# Side-chain swaps in a nanobody against a DUF5615 protein

A phenylalanine on a strand near the C terminus marks the binding site on the target, a DUF5615 domain-containing protein from Halobacteriales. The binder is a nanobody of 115 residues. All structures and binding outcomes here are computational predictions, and none comes from an assay.

Target sequence: MKLLCDEHVPPAVANALRGEGIDAASLSEELGSGTKDTDLLDYAAKREYIILTNDTDFVGETGHAGILYYDDQQVSPRELAGAIRNVDDRLPDEELVDRTLFVPDGWV

Starting nanobody: QVQLQESGGGLVQPGGSLRLSCAASGSTFRILYMGWYRQPPGKQREWVATILSDGTTIYADSVKGRFAISRDNAKNTVYLQMNDLKPEDTAVYYCNANDGSAESWGQGTQVTVSS

Computed backbone of the complex, before any changes:
């Protein structure tokens, strides 16, 4: 699983994901700050990145390798990373194409 | 597998209200979250609302403040209360459920908002 973290994803979450052995890239490091949603979708699709985001504008979008949506209300980085580890363990990446999954809900 | 059946669609005037229901059957204890999508005429299916296992609700910006998703766990039923309906809300509304492995979809219910 290759994740591209939206610019709003806290660094602690990206670090926790790497601690779970997940390849997590930061959008701000890849494309710089202030990247538009359409540019993020295009960048991720070309590189087969699954997008990690808290922005509802991504929910239900198509033409991507997968979207993991989290609600930022009191989300523990370790809980979120563990849930995403479980998604990766349960589902092959091709099952995520054009899908939006809601994490950590029920994945822990 | 979960099976989903929508109901409550129909013809309504602008500013009116409808309540959609989605009854779940089968392996319903596996369901992590449920939601509503809609497909307007000639357009791609778009997300409307989701209710998470802890009861948290999330809405698309276009319906926030007008639509309310809720769940009755005793009946394994999810509702979409649609208020202040507009012509652009005209669509087939689909119920969706995710069980951590697969998505299940209903057959859809037509909502038409027209004067």
């Amino acid at each position: 699983m290759k994740l591209l973290c939206d610019e709003h994803v806290p660094p602690a979450v990206a670090n926790a994901l790497r601690g779970e052995g997940i390849d997590a890239a930061s959008l701000s490091e890849e494309l710089g700050s202030g990247t538009k949603d359409t540019d993020l979708l295009d960048y991720a699709a070309k590189r087969e990145y699954i997008i990690l985001t808290n922005d509802t504008d991504f929910v239900g979008e198509t033409g991507h390798a997968g979207i993991l949506y989290y609600d930022d209300q009191q989300v523990s980085p370790r809980e979120l990373a563990g849930a995403i580890r479980n998604v990766d363990d349960r589902l092959p990446d091709e099952e995520l194409v054009d899908r939006t999954l809601f994490v950590p809900d029920g994945w822990v | 597998q979960v099976q989903l059946q929508e109901s409550g669609g129909g013809l309504v005037q602008p500013g009116g209200s409808l309540r959609l229901s989605c009854a779940a059957s089968g392996s319903t204890f596996r369901i992590l979250y449920m939601g509503w999508y809609r497909q307007p005429p000639g357009k791609q299916r778009e997300w409307v609302a989701t209710i998470l296992s802890d009861g948290t609700t999330i809405y698309a910006d276009s319906v926030k403040g007008r639509f309310a998703i809720s769940r009755d766990n005793a009946k394994n039923t999810v509702y979409l209360q649609m208020n202040d309906l507009k012509p652009e809300d005209t669509a087939v509304y689909y119920c969706n459920a995710n069980d951590g492995s697969a998505e299940s979809w209903g057959q859809g219910t037509q909502v038409t908002v027209s004067s």

Numbering is sequential along each chain and follows no antibody scheme. That phenylalanine, target F102, initially lies against binder Y33, T50, L52 and I58. Every swap is in the binder, and each variant is built from and compared with the reference, the best design so far.

## 1. D54S, T56K and S101R

In CDR2, binder D54 sits near the like-charged target D105, and binder T56 grazes target D71. In CDR3, S101 brushes target L91 and R99. Relative to the starting design, the swaps make the nanobody a better predicted binder, and all are carried forward.

Binder S54 hydrogen-bonds to target D105, while binder S53 loses its bonds to that residue. K56 still only grazes target D71, and R101 forms a backbone hydrogen bond with target R99. Relief of charge repulsion may help, but no swap can be credited individually.

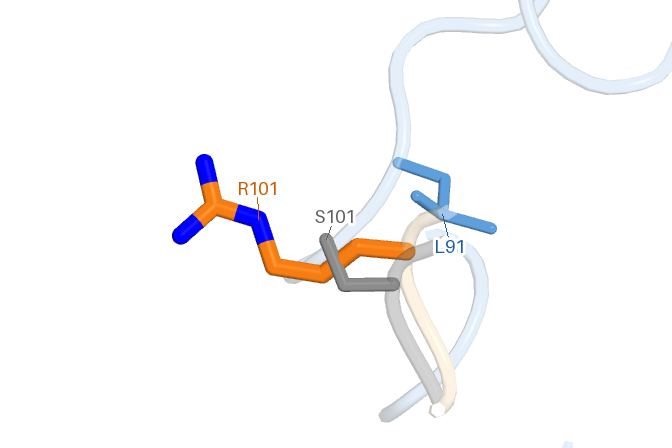
S101R near target L91, with the old side chain gray, the new one orange and target residues blue. These views use one predicted model apiece and draw its polar contacts as dashes; the text follows the consensus of the predictions, so the two can differ.

## 2. T50R

Binder T50, in CDR2, rests against target F102. Arginine here seems to diminish predicted affinity sharply, and the reference stands. No reliable binding arrangement emerges, plausibly because a long, charged side chain cannot fit beside the aromatic ring.

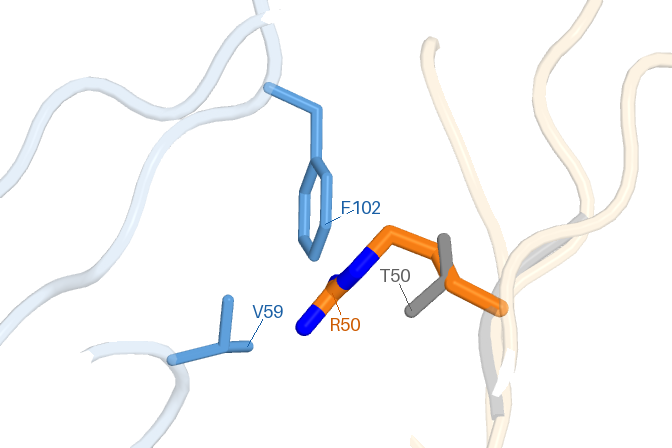
T50R laid onto the earlier design's pose, with target V59 and F102.

## 3. L32Y, L52K and K56H

Binder L32, in CDR1, packs against target G106 and W107. In CDR2, L52 contacts target F102 and D105, and K56 skims target D71. The variant is predicted to bind far less tightly than the reference and is discarded.

Its position on the target is uncertain. Replacing both leucines may disrupt nonpolar packing, although the effects cannot be separated.

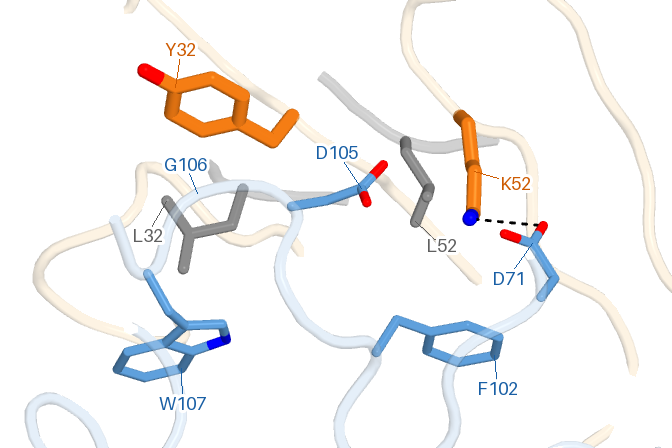
L52K and L32Y with target D71, F102, D105, G106 and W107.

## 4. N98D

Binder N98, in CDR3, makes slight contact with target R99 and L101. The swap yields a better predicted binder, which becomes the reference.

D98 forms a salt bridge with target R99, while binder E103 loses its own. Aspartate adds charge with almost no change in size, and may be the better placed partner for this arginine.

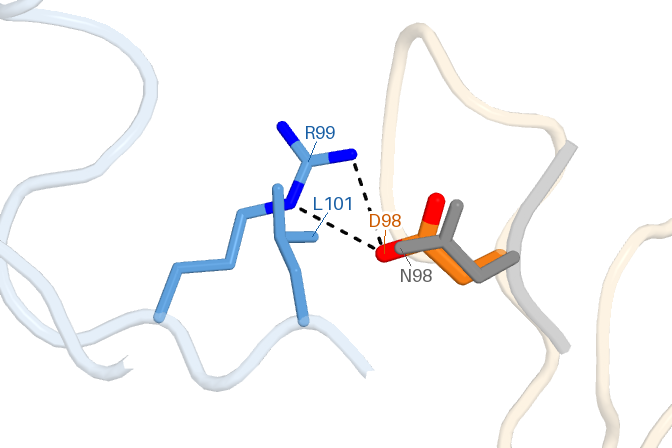
N98D with target R99 and L101.

## 5. K56G, D98N and R101S

Binder K56 grazes target D71 and D72. Binder D98 holds the salt bridge to target R99, and R101 bonds to the same residue through the backbone. Together the swaps seem to diminish modelled affinity, so none is kept.

G56 has no stable contact, and N98 and S101 meet the target only lightly. Binder S53 and S54 gain hydrogen bonds to target D105, evidently without compensating. Loss of the salt bridge is a likely contributor, consistent with variant 4.

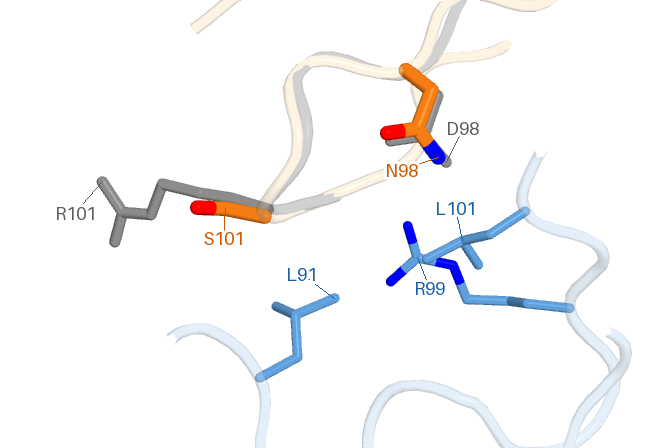
R101S and D98N with target L91, R99 and L101.

## 6. S54R, I58V and E103D

In CDR2, binder S54 hydrogen-bonds to target D105, and I58 packs against target Y69, D71 and F102. In CDR3, E103 lies against target R99. The computed complex is less tight than that of the reference, which is retained.

R54 finds no lasting partner despite the nearby acid. V58 keeps only target Y69, and D103 scarcely reaches target R99. The lost hydrogen bond and the shorter side chains could each contribute.

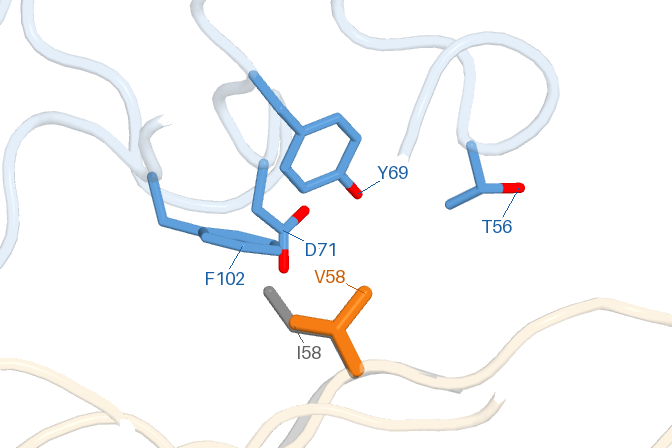
I58V with target T56, Y69, D71 and F102.

## 7. R101S

Binder R101 makes its backbone hydrogen bond to target R99. Serine alone gives a roughly equivalent predicted binder, and the reference is unchanged.

S101 keeps that bond and adds another to target R90. The arginine side chain appears dispensable, suggesting that the other swaps account for the outcomes of variants 1 and 5.

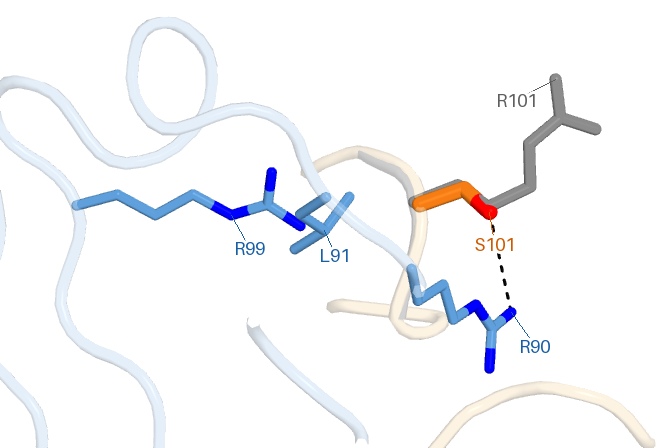
R101S with target R90, L91 and R99.

## 8. G100R

Binder G100, in CDR3, lightly touches target L91, R99 and W107. The swap seems to lower predicted affinity and is dropped.

R100 packs against target W107 and hydrogen-bonds to the backbone of target G106, but also approaches the positive target R90. Repulsion, added bulk or lost glycine flexibility may outweigh the new contacts.

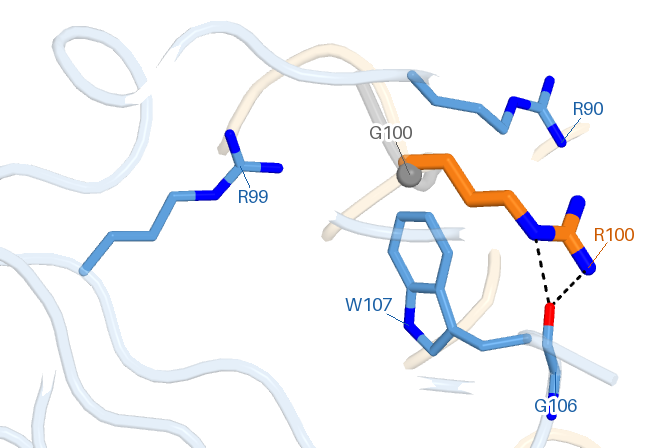
G100R with target R90, R99, G106 and W107.

## 9. Y33F

Binder Y33, in CDR1, packs against target L101 and F102, though its initial hydrogen bond to the F102 backbone is absent in the reference. The variant is predicted to bind more tightly and becomes the new reference.

F33 contacts the same residues, so the contacts do not explain the gain. One possibility is that removing the hydroxyl avoids burying a polar group in nonpolar surroundings.

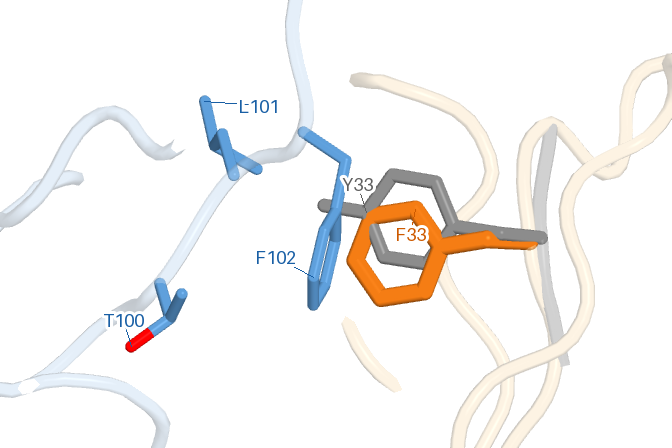
Y33F with target T100, L101 and F102.

## 10. L32G, D98S and A102E

Binder L32 lies against target G106 and W107, D98 pairs with target R99, and binder A102 in CDR3 grazes the same arginine. The swaps make a much poorer predicted binder and are not adopted.

The nanobody shifts on the target. G32 only brushes target D105 and G106, S98 bonds to the target D105 backbone, and E102 skims target W107. Binder F33 and S53 gain contacts with target D105, but F33 leaves target L101, and framework Y37 and W47 lose target G60 and T56, respectively. Removing the leucine and the salt bridge together probably loosens the original arrangement.

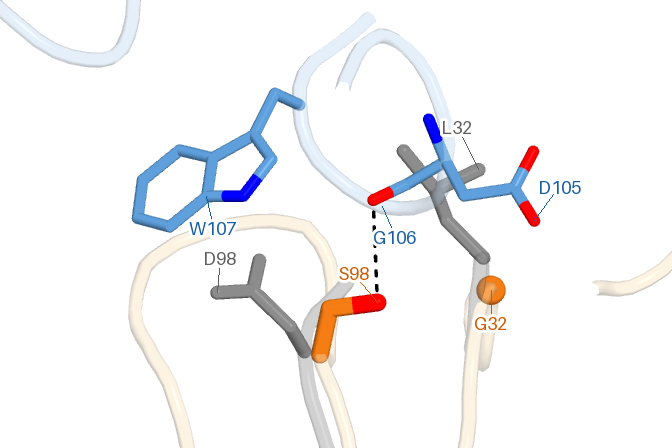
D98S and L32G with target D105, G106 and W107, the old binder laid onto the new pose.

## 11. T50S, D98S and R101Q

Binder T50 contacts target F102, while D98 and R101 both engage target R99. The combination seems to cut predicted affinity severely, and the reference stays.

No dependable placement is found. Serine lacks both the methyl group of T50 and the charge of D98, and these losses are likelier causes than the swap at position 101, which tolerates serine.

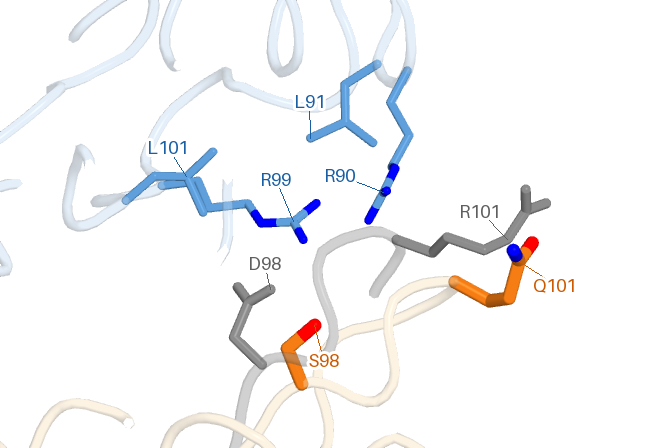
R101Q and D98S laid onto the earlier design's pose, with target R90, L91, R99 and L101.

## 12. R101D

Binder R101 again starts with its backbone bond to target R99. The charge-reversed variant is expected to bind about as tightly as the reference and does not replace it.

D101 preserves the bond and adds a salt bridge to target R90, without evident benefit. Since arginine, serine and aspartate perform alike, the backbone probably matters more here than the side chain.

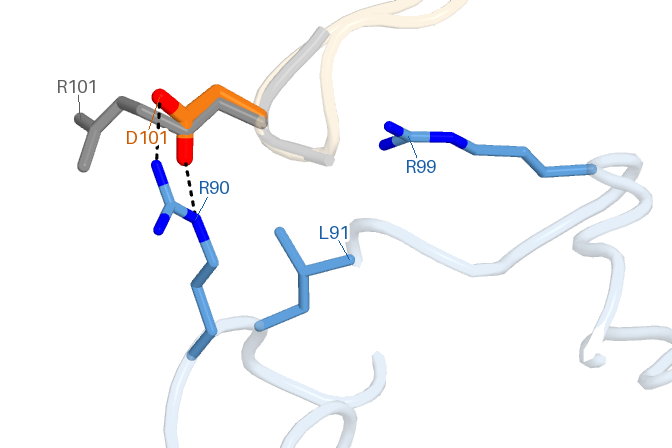
R101D with target R90, L91 and R99.

## 13. F29S

Binder F29, in CDR1, has no persistent contact with the target. The swap gives an essentially equivalent predicted binder, and F29 remains. Serine makes no steady contact either, as expected for a position outside the interface.

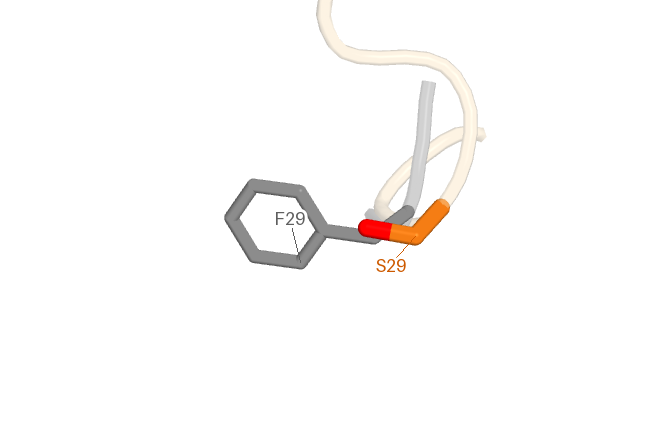
F29S, with no target residue close enough to be drawn.

## 14. G100Y

Binder G100 lies at the edge of contact with target R90, L91, R99 and W107. Tyrosine seems to diminish computed affinity and is not kept.

Y100 packs against target W107, yet fares poorly, as arginine does. Because tyrosine is uncharged, bulk or backbone constraint is a better shared explanation than repulsion.

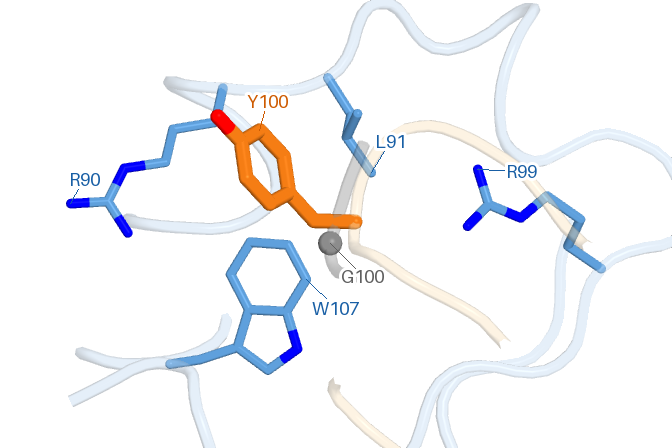
G100Y with target R90, L91, R99 and W107.

## 15. R30H, F33Y and G100L

Binder R30, in CDR1, has no stable target contact. F33 packs against target L101 and F102, and G100 brushes target R90, L91, R99 and W107. The modelled complex is far weaker than that of the reference, and the variant is set aside.

H30 remains out of contact, and Y33 keeps the packing while adding a hydrogen bond to the target T100 backbone. L100 presses against target R90 and W107, and binder R101 loses its backbone bond to target R99. A displaced CDR3 and the restored hydroxyl may both contribute, in line with variants 8, 9 and 14.

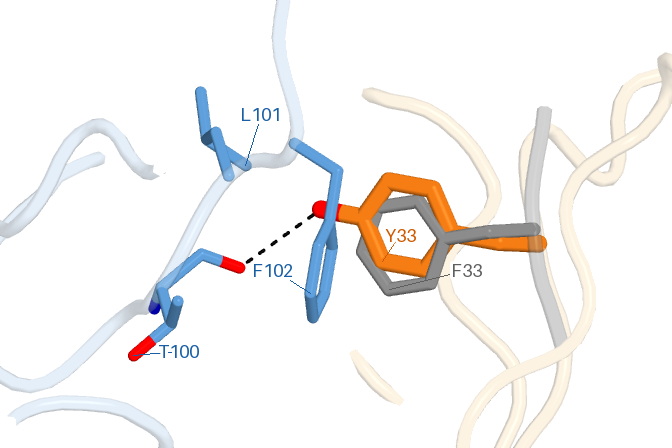
F33Y with target T100, L101 and F102.

## 16. E103Q

Binder E103 rests against target R99, without a salt bridge. Glutamine makes a comparable predicted binder, so the reference is unchanged. Q103 packs in the same way, suggesting that the charge is unnecessary with binder D98 present.

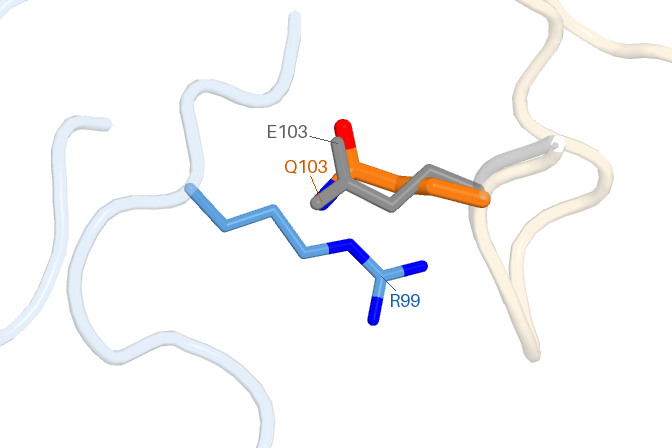
E103Q with target R99.

## The final design

The best design overall is variant 9, carrying Y33F, D54S, T56K, N98D and S101R. It is predicted to bind far better than the starting nanobody, with moderate confidence in the interface. In this model, binder K56 also forms a salt bridge with target D105.

Final nanobody: QVQLQESGGGLVQPGGSLRLSCAASGSTFRILFMGWYRQPPGKQREWVATILSSGKTIYADSVKGRFAISRDNAKNTVYLQMNDLKPEDTAVYYCNADDGRAESWGQGTQVTVSS

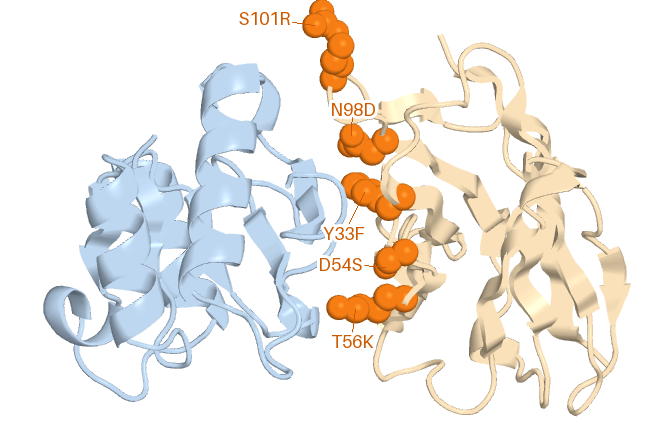
The final complex, with the target pale blue, the binder pale orange and side chains that differ from the start as orange spheres.

## What the target wants

The predictions favor uncharged, closely fitting side chains around target F102: binder F33, T50, L52 and I58. Binder L32 covers target G106 and W107, while framework W47 and Y37 rest on target T56, V59 and G60. Phenylalanine is preferred to tyrosine at binder position 33, and arginine at 50 is strongly disfavored. Support for L32, L52 and I58 comes only from combined swaps.

Target R99 is best served by an aspartate at binder position 98. Near the acidic target D105, the predictions favor binder S54 and K56 over the original aspartate and threonine, though neither swap is tested alone.

Binder positions 29, 101 and 103 tolerate the single swaps tried. Position 100 is best left as glycine, since large side chains there add contacts but lower predicted affinity.